Designing a minibinder for Rhodococcus SigD

This site on the RNA polymerase sigma factor SigD from Rhodococcus posed a mixed chemical problem: leucines and isoleucines, which favor burial, shared a largely helical surface with arginines, which need water or polar partners.

Target sequence: MTTDGRASGLGVGGTSSGFMACDLARSVAAGDAAALPLLLRDLHPAVSAYSRARARNVGHPFSEADRLALDACRSILAALASPSGADLPFLRLAYSLAAETADTRFAVRRDAPLTRLQQDILILRTIVGLDPEQTAVAMALSPRRVRVEQHAALSSLRAA

Starting binder, 63 residues: MSFKEYAKKFSSSDEIVEFATKIVLNYFFPDDKDKKEAEELVKTVSSNLKKQLEEDLELEKEE

A model of the two together, with the target as the first chain:
Amino acid sequence: MTTDGRASGLGVGGTSSGFMACDLARSVAAGDAAALPLLLRDLHPAVSAYSRARARNVGHPFSEADRLALDACRSILAALASPSGADLPFLRLAYSLAAETADTRFAVRRDAPLTRLQQDILILRTIVGLDPEQTAVAMALSPRRVRVEQHAALSSLRAA
Amino acid sequence: MSFKEYAKKFSSSDEIVEFATKIVLNYFFPDDKDKKEAEELVKTVSSNLKKQLEEDLELEKEE
Repeated sequence: MTTDGRASGLGVGGTSSGFMACDLARSVAAGDAAALPLLLRDLHPAVSAYSRARARNVGHPFSEADRLALDACRSILAALASPSGADLPFLRLAYSLAAETADTRFAVRRDAPLTRLQQDILILRTIVGLDPEQTAVAMALSPRRVRVEQHAALSSLRAA
Repeated sequence: MSFKEYAKKFSSSDEIVEFATKIVLNYFFPDDKDKKEAEELVKTVSSNLKKQLEEDLELEKEE
């Protein structure tokens, strides 16, 4: 793993957020080869964190999650060049494809105390580190809904 | 359960963050045996939850 530099991923601690990744995604879609490594520097850690949480929750190793994270990143990059992908906010595109890729291998536990929505909100908010506005864009929700569902999810996990 | 009701069960913000961190990690990484990665996950999740608690308290002031 690379150390945290001055331009770490989707965090808010003086590094680029979903805002800068959206600009980089537009540059990559336009064919700017120099933007690609910069976009992946932000994107890959986020997709990897999401995939690892999905994998370990159902007993799969980090190595399998990391393979799927690379597959998801490839899908996201391919979709940036497509007409359907170009109509979506970048975070929505990235989340949708990361979740679809994880779904190919990592079933959602049916005995879990959380809804699928709550599970993904917790991953994005607490493990990936997206703020409520970014999570809302990614999941096509309101920021208020994101906050409400996260609190409900934590309450459900405490009661379990 | 509202955040205010949730917080009444704890004596400090640090206690709330520590407890919520353990709940999240136990749920998503139940059999993680790699201590180095576990330590980094605790740090990441704890930092994110602390920031979120601060955000939630700001929202309560606005309501």

All structures and outcomes here were computed rather than measured, so every effect on binding is a prediction. Each step made substitutions in the best binder so far, the current lead, and was judged against it.

Step 1. With S to E at position 13, D to Y at position 56 and E to S at position 60, predicted affinity improved over the starting design. Binder D56 had only grazed target R147 and H151, whereas tyrosine packed against H151, and binder D32 gained a salt bridge to target R56. Positions 13 and 60 made no lasting contact before or after. Aromatic packing plausibly helped, but no substitution was tested alone. All three were carried forward.

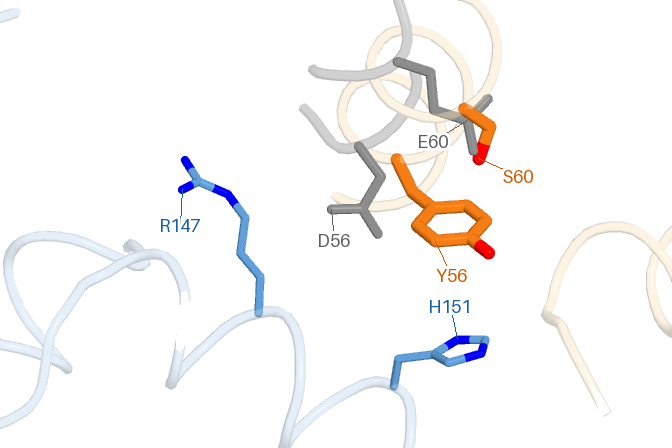
D to Y at position 56 and E to S at position 60 with target R147 and H151, showing old side chains in gray, new ones in orange and target residues in blue. Only one of the repeated predictions is pictured each time, with dashes for its possible hydrogen bonds; the discussion ignores those that don't recur across predictions.

Step 2. Incorporating L to Y at position 41 was predicted to reduce affinity. Leucine had made no persistent contact, while tyrosine reached target A49, R52, F62 and I127 and hydrogen-bonded to R52. However, the salt bridges from binder E37 to target R52 and binder D32 to target R56 disappeared, perhaps costing more than the new contacts returned. Leucine stayed.

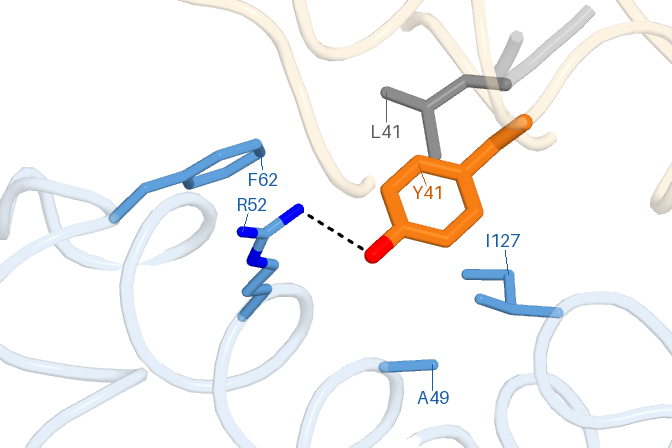
L to Y at position 41, with target A49, R52, F62 and I127.

Step 3. Upon substituting Y to F at position 27 and E to K at position 40, the complex was predicted to form more readily. Binder F27 kept the backbone hydrogen bond to target N57 and the packing against R109, A112, L114 and L157, and added Q119. Neither residue at position 40 engaged the target. Shedding a hydroxyl may have suited the partly nonpolar surroundings, though the two effects were not separated. Both substitutions joined the current lead.

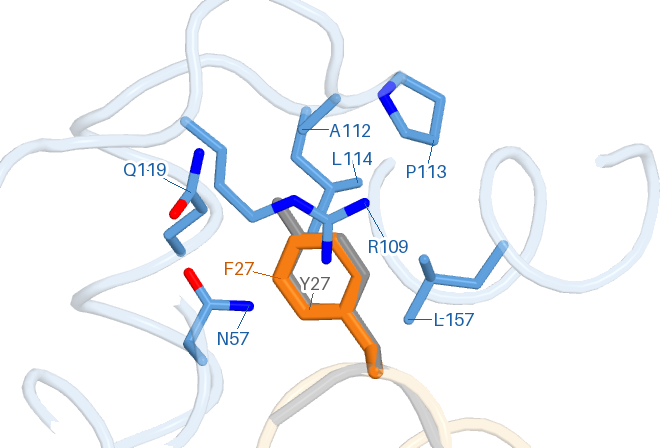
Y to F at position 27, with target residues including N57, L114, Q119 and L157.

Step 4. With Y to A at position 6, F to L at position 29 and D to G at position 31, computed affinity decreased sharply. Binder F29 had rested against target R52, A53, R56 and F62, while binder D31 only brushed the target and Y6 had no regular contact. The variant could not be placed reliably, so loss of the F29 ring was only a suspected cause. It was dropped.

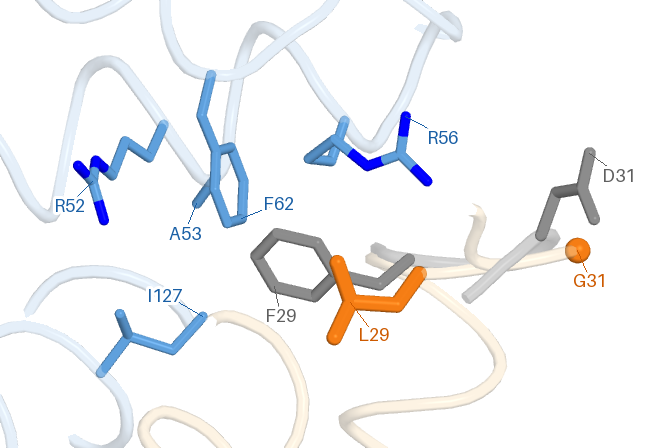
F to L at position 29 and D to G at position 31, with target R52, A53, R56, F62 and I127.

Step 5. With F to T at position 29 and E to D at position 55, modelled affinity declined steeply. Threonine merely skimmed target R56, and the shorter acid kept the salt bridge to target R125 but lost R147. The binder shifted, its I23 leaving target L157 and R158. Either side chain may have lacked the necessary reach, and neither was kept.

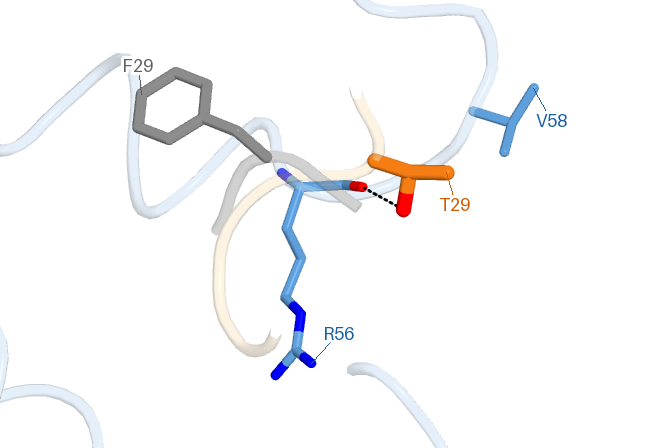
F to T at position 29, with target R56 and V58 and the old binder superposed on the new pose.

Step 6. Incorporating F to Q at position 28, F to W at position 29 and P to N at position 30 was predicted to reduce affinity greatly. Binder F28 had nestled among target A53, N57, Q119, L122, I123 and I127; glutamine only grazed R56. Tryptophan retained target R56 and F62, position 30 remained peripheral, and the binder moved. Lost hydrophobic burial probably contributed, and the set was discarded.

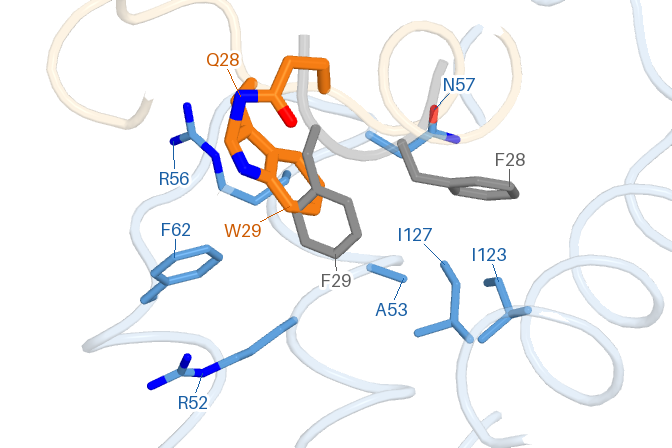
F to Q at position 28 and F to W at position 29, with target residues including R56, F62, I123 and I127.

Step 7. Upon substituting V to T at position 45, the complex was predicted to form far less readily. Valine had packed against target T126 and I127, and the variant gave no dependable binding geometry. Threonine is similar in size but replaces a methyl with a hydroxyl, suggesting that this contact needed to be nonpolar. Valine stayed.

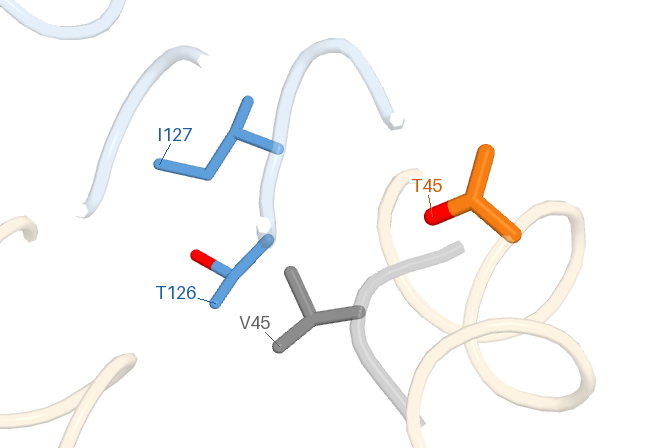
V to T at position 45, with target T126 and I127 and the variant superposed on the earlier pose.

Step 8. With F to W at position 29 alone, predicted affinity decreased markedly. Tryptophan still met target R56 and F62 but lost R52 and A53, and a new salt bridge from binder D34 to target R56 did not compensate. The larger ring apparently fitted less well, so phenylalanine remained.

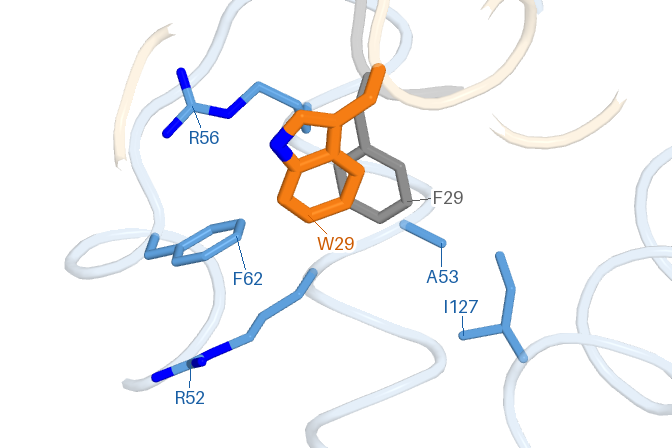
F to W at position 29, with target R52, A53, R56, F62 and I127.

Step 9. With E to R at position 37, computed affinity fell far below that of the current lead. Glutamate had formed a salt bridge with target R52 and leaned on F62; arginine did neither. The binder shifted, and its F27 and F28 lost their backbone hydrogen bonds to target N57. Reversing the charge likely turned attraction into repulsion, and the substitution was rejected.

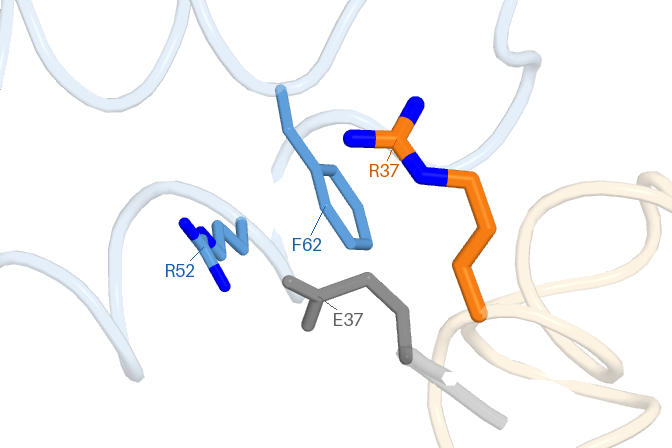
E to R at position 37, with target R52 and F62.

Step 10. Incorporating Y to K at position 6 and E to P at position 37 was predicted to reduce affinity. Position 6 had no stable contact either way, while proline gave up target R52 and F62. The missing salt bridge again offered an explanation, though proline can also disturb a helix and the lysine was not tested separately. Neither was kept.

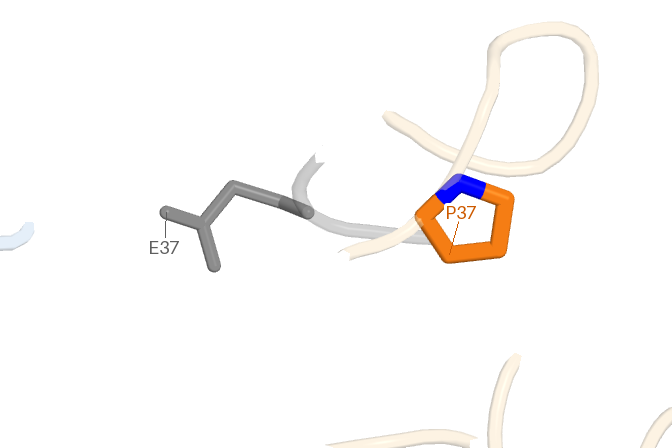
E to P at position 37, with the old binder superposed on the new pose and no target residue near enough to draw.

Step 11. Upon substituting D to L at position 31, the modelled complex formed less readily. A glancing contact with target R56 vanished, although binder Y56 and L59 gained packing elsewhere. An acid may have suited this loop near an arginine better than a hydrophobic group did. Aspartate stayed.

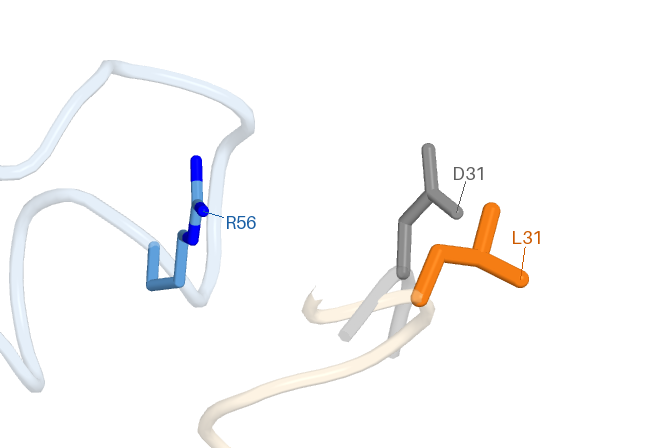
D to L at position 31, with target R56.

Step 12. With N to R at position 48, predicted affinity decreased sharply. Asparagine had packed against target T126 and hydrogen-bonded to its backbone. Arginine kept both interactions, added bonds to the backbone of target I127 and V128, and touched G129. These richer contacts did not explain the loss, and asparagine was retained.

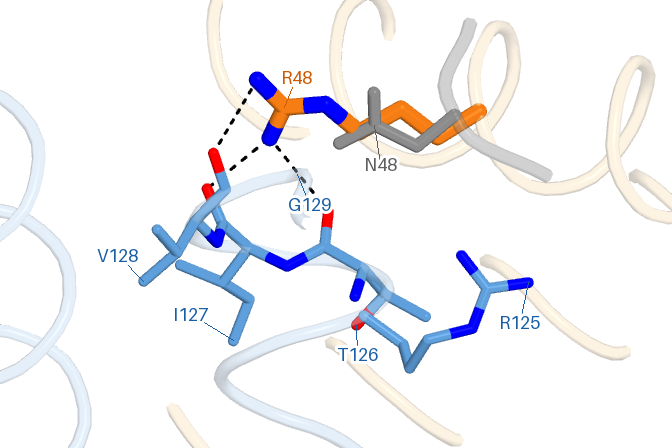
N to R at position 48, with target R125 through G129.

Step 13. With F to L at position 19, F to H at position 28 and E to N at position 37, modelled affinity declined steeply. The original residues had, respectively, packed against target R158, covered the patch around target I123 and paired with target R52. No reliable complex emerged to show which change mattered most, and all were discarded.

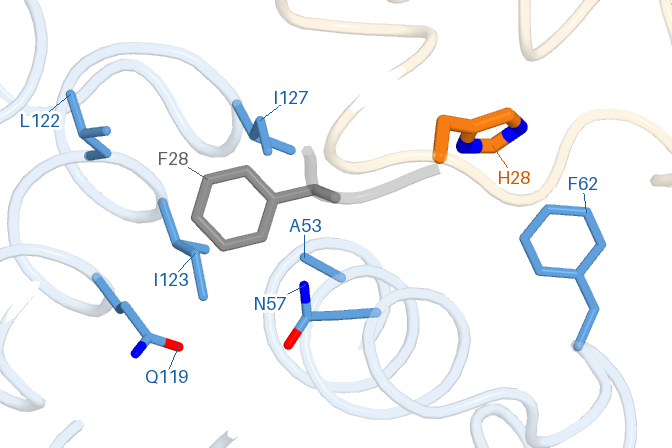
F to H at position 28, with target residues including L122, I123 and I127 and the variant superposed on the earlier pose.

Step 14. Incorporating F to S at position 27 and V to H at position 45 was predicted to reduce affinity greatly. The variant found no convincing placement. More polar side chains had replaced the ring against target L114 and L157 and the valine against target T126 and I127, probably weakening hydrophobic packing at one or both sites. The current lead stood.

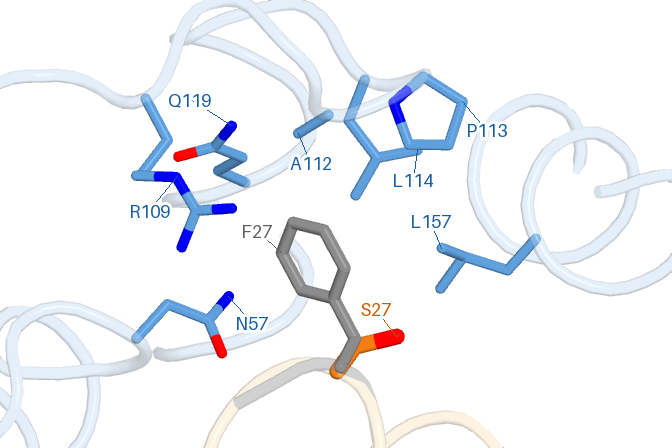
F to S at position 27, with target residues including N57, L114, Q119 and L157.

Step 15. Upon substituting Y to A at position 6, K to E at position 8 and T to I at position 44, the complex was predicted to form about as readily. Positions 6 and 8 remained unengaged, and either residue at 44 only brushed target T126 and I127. Such marginal involvement may explain the tolerance. None was adopted.

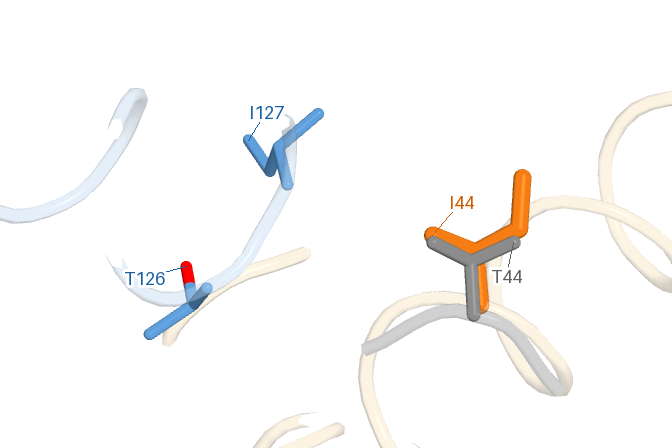
T to I at position 44, with target T126 and I127.

Step 16. With A to L at position 20, predicted affinity increased greatly. Neither residue made sustained contact with the target, yet binder Y56 gained packing against target H151 and L154 and a hydrogen bond to R158. The effect was presumably indirect, perhaps because leucine adjusted how the binder's helices packed together. The substitution was kept.

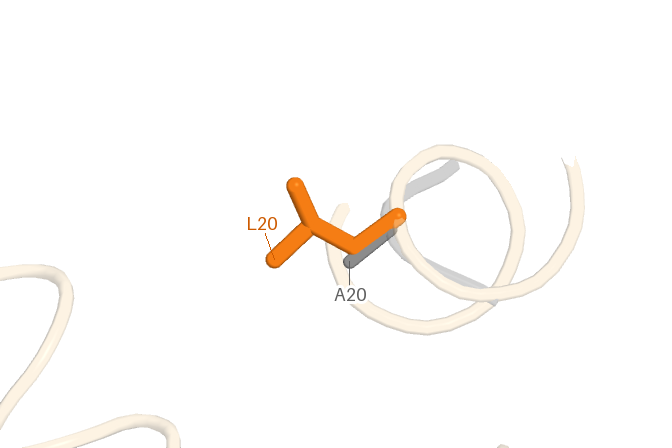
A to L at position 20, with no target residue near enough to draw.

The best design combined the substitutions of steps 1, 3 and 16 and was predicted to bind far better than the start.

Final sequence: MSFKEYAKKFSSEDEIVEFLTKIVLNFFFPDDKDKKEAEKLVKTVSSNLKKQLEEYLELSKEE

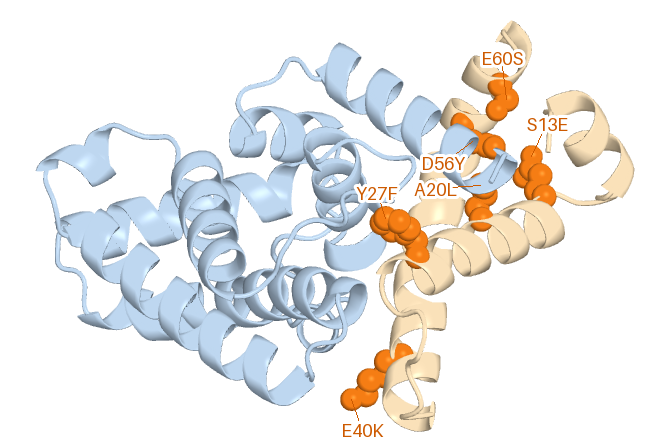
The final complex, with the target in pale blue, the binder in pale orange and side chains that differ from the start as orange spheres.

Overall, the predictions favored phenylalanines at binder positions 27, 28 and 29, nonpolar valine at 45 and leucine at 20 away from direct contact. Around these, the favored design paired binder E37 with target R52 and binder E55 with target R125 and R147, set binder Y56 against target H151 and L154, and retained binder D31 and N48. The predictions disfavored tryptophan at 29, leucine at 31, tyrosine at 41, threonine at 45 and arginine at 37 or 48, along with combinations that put smaller or more polar residues at 27 to 29.